# A nanobody against a bacterial DUF86 protein

A lone phenylalanine, the only aromatic residue in a site rich in charges, sits near the C-terminus of our target, a bacterial DUF86 domain-containing protein.

Target: MEADQLGRLRDILEAARLIARYVANTSENAFLGDTQKQDAVIRRLEIIGEATAHLNENTRREVPALPFRKMRGMRNIVAHEYANVNLKIVWEVATVHVPEVCAALEQFFARQEE

Starting nanobody: QVQLVESGGGLVQAGGSLRLSCAASGFDFDESIMRWYRQAPGKEREWVAAIVNYNGRTYYADSVKGRFTISRDNAKNTVYLQMNSLKPEDTAVYYCNVLEFSPRGYVAKYWGQGTQVTVSA

Predicted complex (target, then binder):
Amino acid sequence: MEADQLGRLRDILEAARLIARYVANTSENAFLGDTQKQDAVIRRLEIIGEATAHLNENTRREVPALPFRKMRGMRNIVAHEYANVNLKIVWEVATVHVPEVCAALEQFFARQEE
Amino acid sequence: QVQLVESGGGLVQAGGSLRLSCAASGFDFDESIMRWYRQAPGKEREWVAAIVNYNGRTYYADSVKGRFTISRDNAKNTVYLQMNSLKPEDTAVYYCNVLEFSPRGYVAKYWGQGTQVTVSA
């Protein structure tokens, strides 16, 4: 795997870990009322989606546990100038799908040969 | 400067036990992923076990599951490999390794010098 691809996977993991921290002690209702936390989570989802767009086919084959289709969708959730963002979908992504991303990348880096 | 120093290797009879240590310095231990590899003479280096230091999760190669245990002591910046029920096929040089995530976005990896484990029949 090329160094730039490893760097992008690292960026994804870092963003995913930050999202996990932001929501760890937060209810859905509290999140829906917290604009600052919403903005922080949304920014990290944008980073994940952007880094995912630069993953090549070989990288995707080497990390098959990553939910690439869902990760591509993260960019689309938040990539609107007029920002009609569905915050319930943001909450679901942050609490259900981002943990899947964390687990897949931790396992990959834990076992990575080189 | 990153430093990894393995210790605890030696000669042991089959069925015996050894505990390897990897003392680490020069990086953020609590944010690292640390791993054990081994290399037998004439073979490729193979992954043995890993620990994610920020959450304590552990992973093992199938060949060592149930026999080896990786652990950490964050206060001492040290990772351990407890090896039980040793077999002659466990004979190898054991290497400690760290993955460090650079602030510049690069993944850096560093290796120790290794410690010899010899398991006699």
């Amino acid at each position: 795997m090329e160094a730039d691809q490893l760097g992008r996977l690292r960026d994804i993991l870092e963003a995913a870990r930050l999202i996990a921290r932001y929501v760890a002690n937060t209810s859905e209702n509290a999140f829906l009322g917290d604009t600052q936390k919403q903005d922080a989570v949304i920014r990290r989802l944008e980073i994940i989606g952007e880094a995912t767009a630069h993953l090549n086919e070989n990288t995707r084959r080497e990390v098959p546990a990553l939910p690439f289709r869902k990760m591509r969708g993260m960019r689309n959730i938040v990539a609107h100038e007029y920002a009609n963002v569905n915050l319930k979908i943001v909450w679901e992504v942050a609490t259900v799908h981002v943990p899947e991303v964390c687990a897949a990348l931790e396992q990959f880096f834990a076992r990575q040969e080189e | 400067q990153v430093q990894l120093v393995e210790s605890g290797g030696g000669l042991v009879q089959a069925g015996g036990s050894l505990r390897l240590s990897c003392a680490a310095s020069g990086f953020d231990f609590d944010e690292s992923i640390m791993r054990w590899y081994r290399q037998a003479p004439g073979k490729e280096r193979e992954w043995v076990a890993a620990i994610v230091n920020y959450n304590g999760r552990t992973y093992y190669a199938d060949s060592v599951k149930g026999r080896f245990t990786i652990s950490r002591d964050n206060a001492k910046n040290t990772v351990y490999l407890q090896m039980n029920s040793l077999k002659p096929e466990d004979t190898a040089v054991y290497y400690c390794n760290v993955l460090e995530f650079s602030p510049r976005g690069y993944v850096a990896k560093y290796w120790g010098q290794g410690t010899q484990v010899t398991v006699s029949a």

Every structure and every effect on binding here is computed rather than measured. Numbering is sequential along each chain and follows no antibody scheme.

That phenylalanine is target F109, and binder L99 and F101 in CDR3 initially rest against it. CDR2 makes polar contacts with target E106, while binder R35, Y37 and W47 hydrogen-bond to the backbone near the target's end. Each step modifies the reference, meaning the best design so far.

## Step 1: F101L and V107A

The binder is changed by F101L and V107A, with no net effect on predicted binding. In CDR3, F101 lies against target R10 and F109, whereas leucine meets L13 instead. Alanine at binder position 107 loses valine's contact with target L6. The contacts do not explain why these losses are tolerated. The starting design remains the reference.

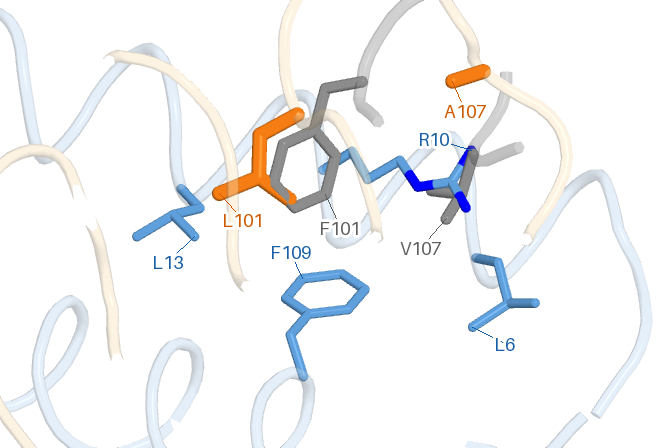
F101L and V107A, with old side chains in gray, new ones in orange, and target L6, R10, L13 and F109 in blue. Throughout, dashed lines are the polar contacts of just the one model drawn; the discussion ignores those that don't recur across predictions.

## Step 2: R104P

R104P is tried, and modelled binding rises sharply. This CDR3 arginine has no stable partner, and proline only grazes target R10 and D11. Elsewhere, the backbones of binder F101 and G105 gain hydrogen bonds to R10 and D11, respectively. Binder Y59 gains one to target E106, although binder Y54 loses its packing there.

Proline restricts the backbone and may hold the loop in a fitting shape. Removing a positive charge near target R10 could also help. This variant becomes the reference.

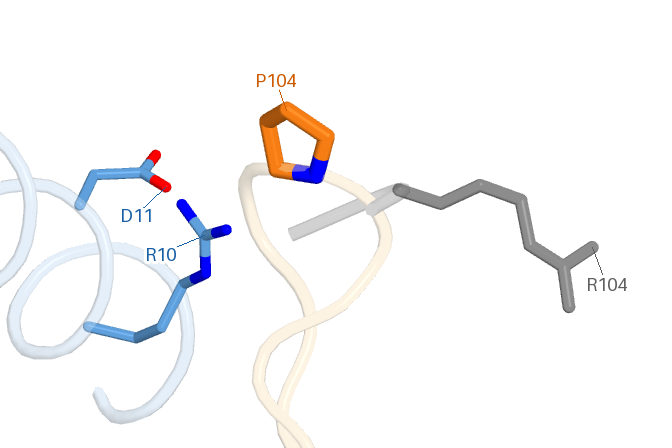
R104P beside target R10 and D11.

## Step 3: L99V, P103S and G105H

Modelling suggests that with L99V, P103S and G105H, all in CDR3, the binder gains affinity. H105 keeps glycine's backbone hydrogen bond to target D11 and adds packing and a side-chain hydrogen bond, a natural role for histidine beside a carboxylate. S103 makes a backbone hydrogen bond to target R10, which proline only brushed.

The shorter V99 draws back from target F109, while binder I33 gains contact with that ring. No single substitution can take the credit, and all three carry forward.

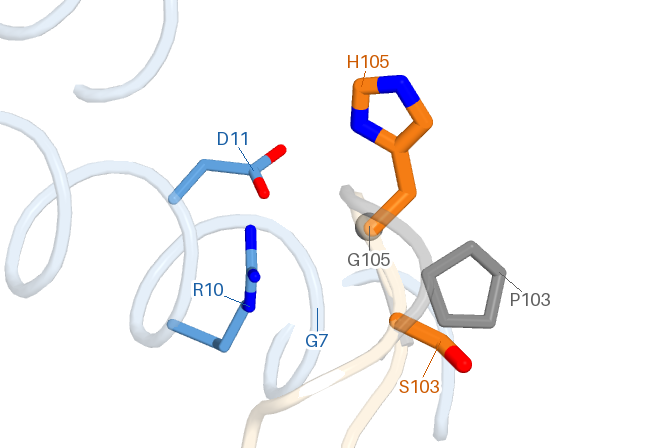
G105H and P103S with target G7, R10 and D11.

## Step 4: I33M, Y54M and S103N

Against the reference, I33M with Y54M and S103N is predicted to lose heavily on binding. Beforehand, binder I33 in CDR1 covers target F109 and A110, binder Y54 in CDR2 spans target R17 and E106, and binder S103 bonds to target R10. Methionine cannot replace tyrosine's hydrogen bond to E106, but the variant has no reliable placement, so the cause stays open. The reference stands.

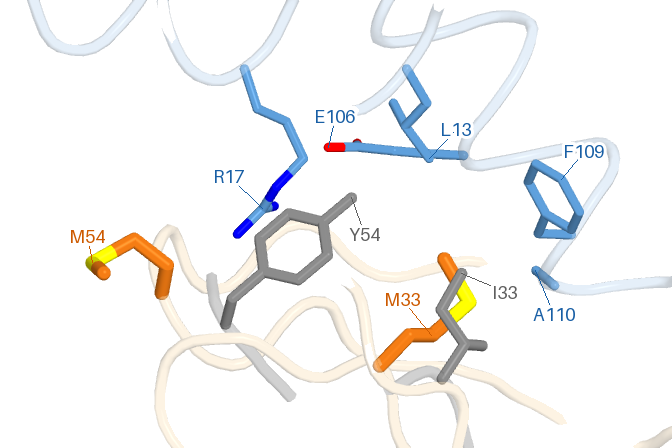
I33M and Y54M with target L13, R17, E106, F109 and A110.

## Step 5: Y54E and K109R

The binder receives Y54E and K109R, and the computed result is essentially unchanged binding. E54 forms salt bridges with target R17 and R21, but trades tyrosine's hydrogen bond to target E106 for a close approach of like charges. Binder E31 shifts its salt bridge from R17 to R21.

In CDR3, R109 keeps lysine's salt bridge to target E114 but loses the hydrogen bond to Q112. Gains and losses plausibly cancel, and neither substitution is kept.

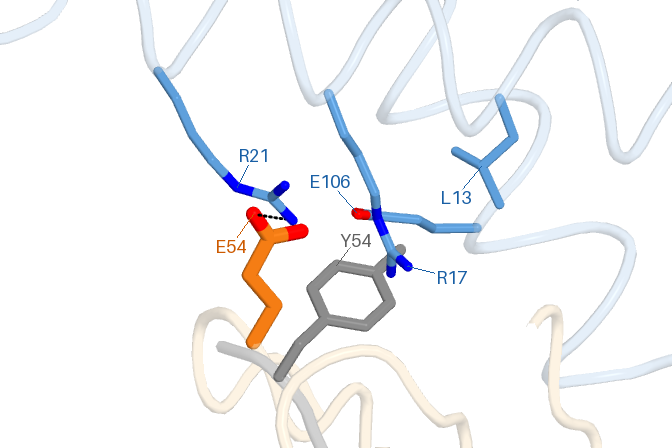
Y54E among target L13, R17, R21 and E106.

## Step 6: R35G and P104R

R35G and P104R are tried, and predicted binding drops steeply. In the reference, R35 of CDR1 hydrogen-bonds to the backbone of target F109 and Q112, lies against A110 and pairs with E114. Glycine has no side chain for this work, while P104R undoes the favorable substitution of step 2. Both may contribute, though no dependable complex emerges to show how. Both are discarded.

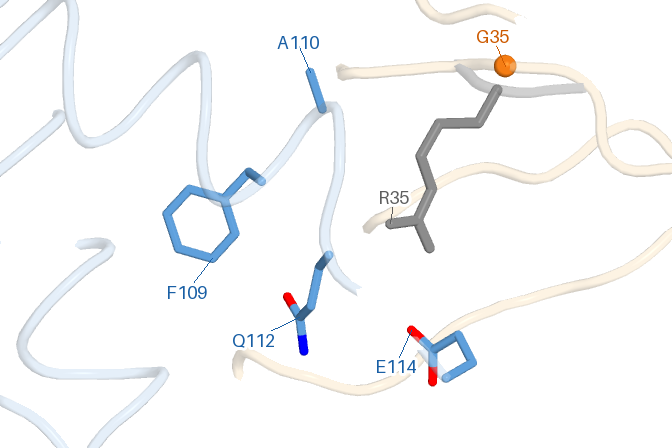
R35G, with the variant laid onto the reference pose, near target F109, A110, Q112 and E114.

## Step 7: F101L, H105G and V107I

Modelling suggests that the binder retains its affinity upon F101L, H105G and V107I. Binder L101 still holds target R10 but gives up L13 and F109. Binder G105 keeps only the backbone bond to target D11, and I107 covers target L6, R10 and F109 just as valine does. Histidine's extra contacts thus appear dispensable in this combination, perhaps because the backbone bonds survive. The reference is unchanged.

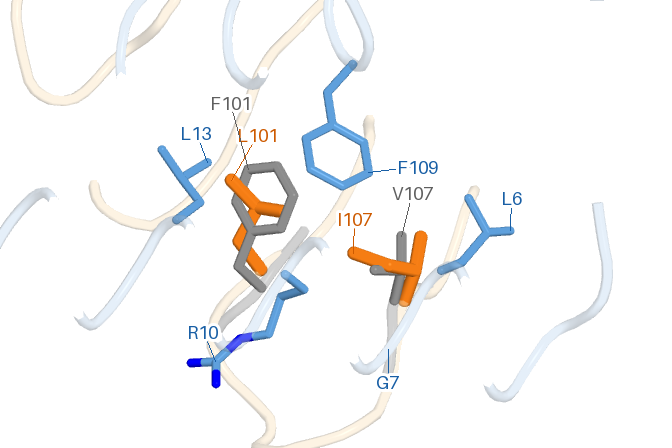
V107I and F101L with target L6, G7, R10, L13 and F109.

## Step 8: F101D

Against the reference, F101D is expected to lose on binding by a wide margin. The binder's ring lies among target L13, F109 and R10. Aspartate might seem a partner for that arginine, yet the variant cannot be placed with confidence. A short, charged side chain probably pays too much to shed water in this largely nonpolar patch. The reference keeps F101.

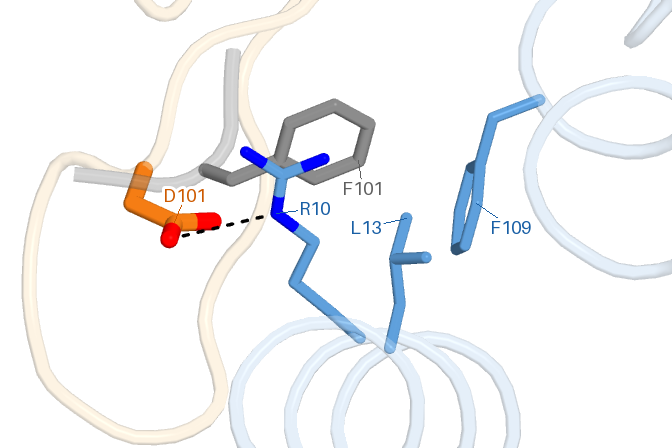
F101D beside target R10, L13 and F109.

## Step 9: E31N and F101L

The binder is changed by E31N and F101L, and what follows is enhanced predicted binding. In CDR1, N31 replaces a salt bridge to target R17 with a neutral hydrogen bond. Binder L101 keeps target R10 and F109 but releases L13, and binder V99 now settles against F109.

F101L has already appeared in two ties, which hints at a role for E31N, but neither is tested alone and the contacts do not clearly explain the gain. Both enter the reference.

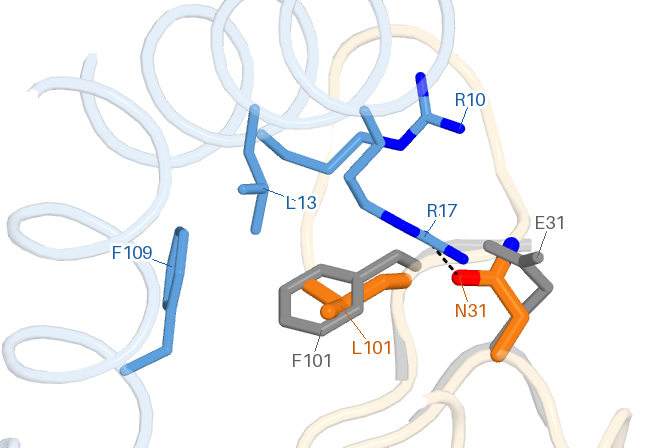
F101L and E31N with target R10, L13, R17 and F109.

## Step 10: S102D and V107F

S102D and V107F are tried, and modelled binding falls sharply. Binder S102 only skims target R10, whereas aspartate puts a negative charge near target E14. The bulkier F107 retains target L6 and F109 but loses R10. Binder L101 also loses its packing, and R35 its salt bridge to target E114. Repulsion, crowding or both may unsettle CDR3, and neither substitution is kept.

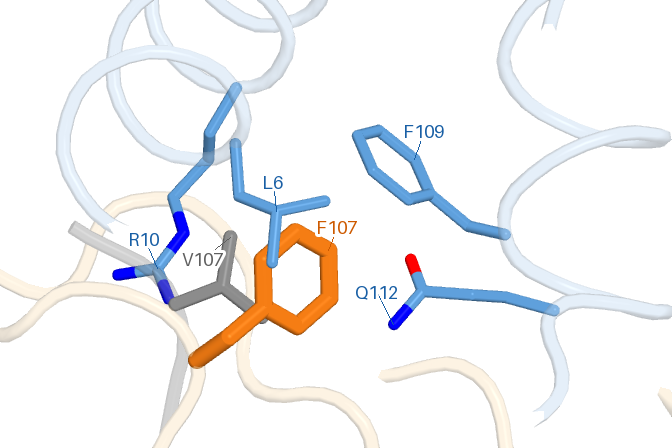
V107F with target L6, R10, F109 and Q112.

## Step 11: L101G and V107P

Modelling suggests that the binder loses much of its affinity with L101G and V107P. Both original side chains rest on target R10 and F109, and valine also reaches L6. Glycine removes nonpolar surface, and proline may distort the loop here, although no trustworthy structure is available to check either idea. The reference stays.

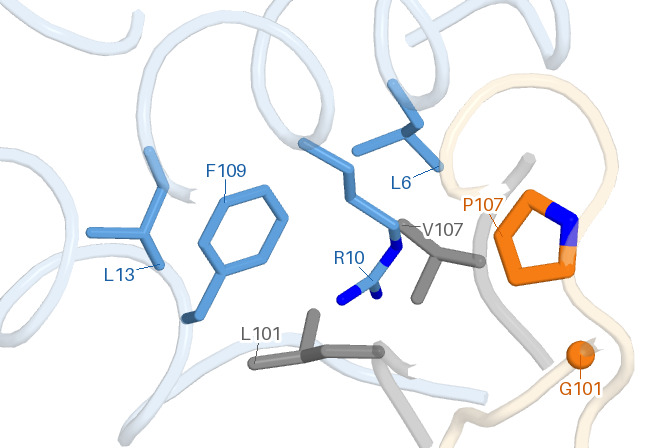
V107P and L101G with target L6, R10, L13 and F109.

## Step 12: V52S

Against the reference, V52S loses badly on predicted binding. This CDR2 valine presses against target E106, and serine hydrogen-bonds to it instead. Meanwhile, binder Y54 loses both its packing and its hydrogen bond to E106, and binder N31 loses its bond to target R17. Valine's nonpolar bulk probably helps position these other contacts, so a new hydrogen bond need not be a net gain. V52 is retained.

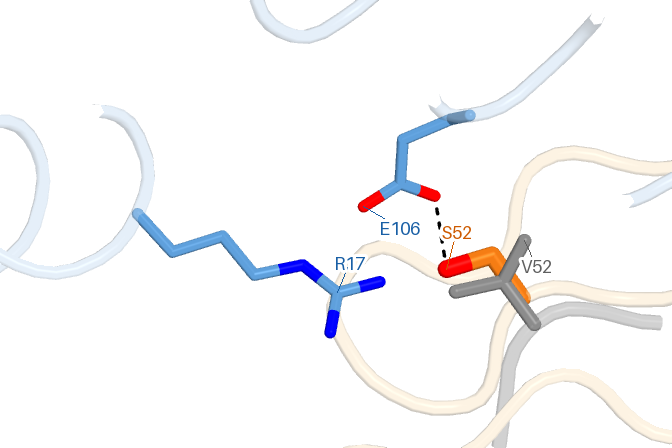
V52S with target R17 and E106.

## Step 13: R35L, Y59M and Y106V

The binder receives R35L, Y59M and Y106V, and the computed result is severely impaired binding. Leucine cannot supply arginine's polar bonds to the target's tail. Methionine replaces a CDR2 ring lying on target Q107 and A110, while binder Y106 in CDR3 has only glancing contact with target G7 and R10. With the bound arrangement uncertain, we cannot divide the blame. None carries forward.

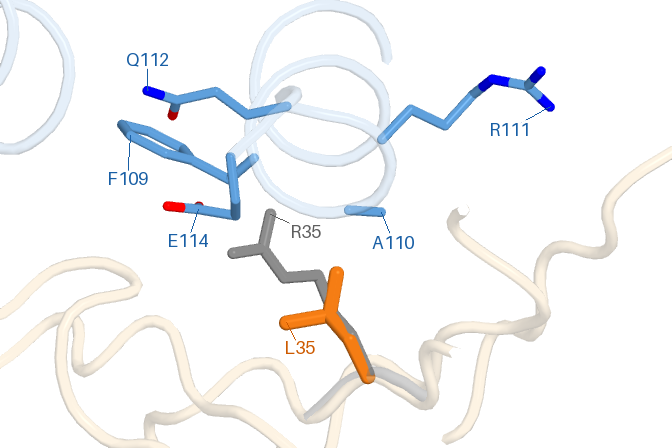
R35L, with the variant overlaid on the reference pose, near target F109, A110, R111, Q112 and E114.

## Step 14: R35Y

R35Y is tried, and predicted binding plunges. This isolates binder position 35, altered only alongside others in steps 6 and 13. Tyrosine is large and can donate a hydrogen bond, yet no convincing complex results. The likely need is arginine's charged, branched tip, which can engage the target's backbone and E114 together. R35 stays.

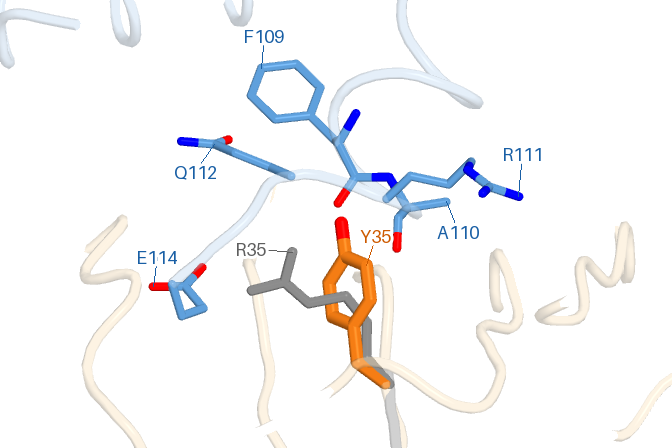
R35Y, with the variant overlaid on the reference pose, near target F109, A110, R111, Q112 and E114.

## Step 15: V52L

Modelling suggests that the binder keeps about the same affinity upon V52L. Leucine preserves valine's packing against target E106, although binder N55 loses its hydrogen bond there and binder V99 and L101 lose their packing on target F109. Set beside serine, this suggests that nonpolar bulk matters more than exact shape at position 52. The reference keeps valine.

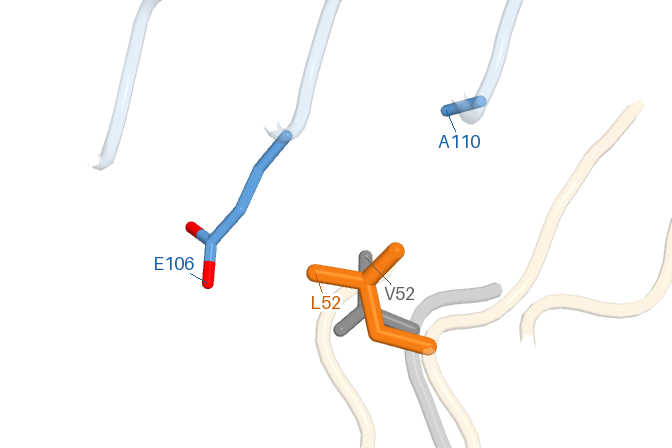
V52L with target E106 and A110.

## Step 16: I33Q, L101F and Y106L

Against the reference, I33Q with L101F and Y106L is predicted to bind far more weakly. Phenylalanine at binder position 101 served in earlier references, and binder Y106 scarcely meets the target. Suspicion therefore falls on polar glutamine replacing isoleucine against target F109 and A110. However, the variant has no reliable placement, and Y106 could matter for loop shape. All three are discarded.

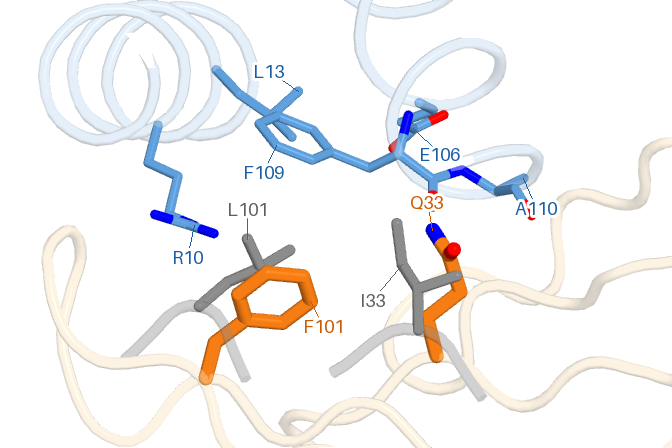
I33Q and L101F with target R10, L13, E106, F109 and A110.

## The final design

The best design comes from step 9. It carries E31N, L99V, F101L, P103S, R104P and G105H, and its predicted binding is far better than that of the start.

Final nanobody: QVQLVESGGGLVQAGGSLRLSCAASGFDFDNSIMRWYRQAPGKEREWVAAIVNYNGRTYYADSVKGRFTISRDNAKNTVYLQMNSLKPEDTAVYYCNVVELSSPHYVAKYWGQGTQVTVSA

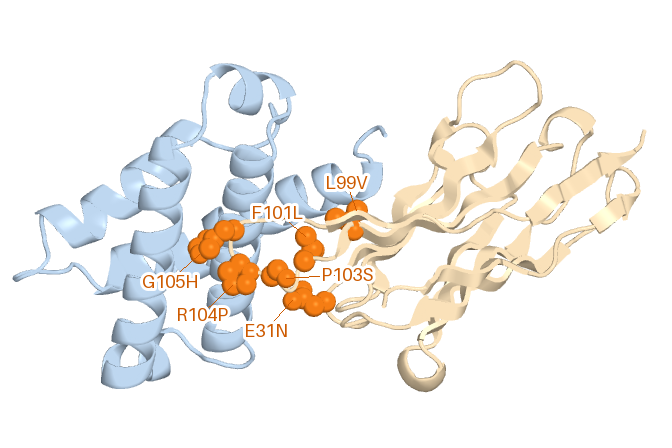
The final complex, with the target pale blue, the binder pale orange and side chains that differ from the start as orange spheres.

## What this target wants

The predictions favor nonpolar side chains around target F109, supplied by binder I33, V99, L101 and V107. Position 101 accepts leucine or phenylalanine. They also favor proline at binder position 104, with the neighboring CDR3 backbone bonded to target R10 and D11.

The target's tail is best served by arginine at binder position 35, accompanied by Y37 and K109. Target E106 suits valine or leucine at binder position 52, amid the polar groups of Y54, N55 and R57. A neutral hydrogen bond from binder N31 appears sufficient at target R17.

The predictions argue against aspartate at binder position 101, serine at 52 and replacement of R35. With less certainty, because they occur only in combinations, they also disfavor replacing I33 or Y106, glycine at 101, an acid at 102, and phenylalanine or proline at 107.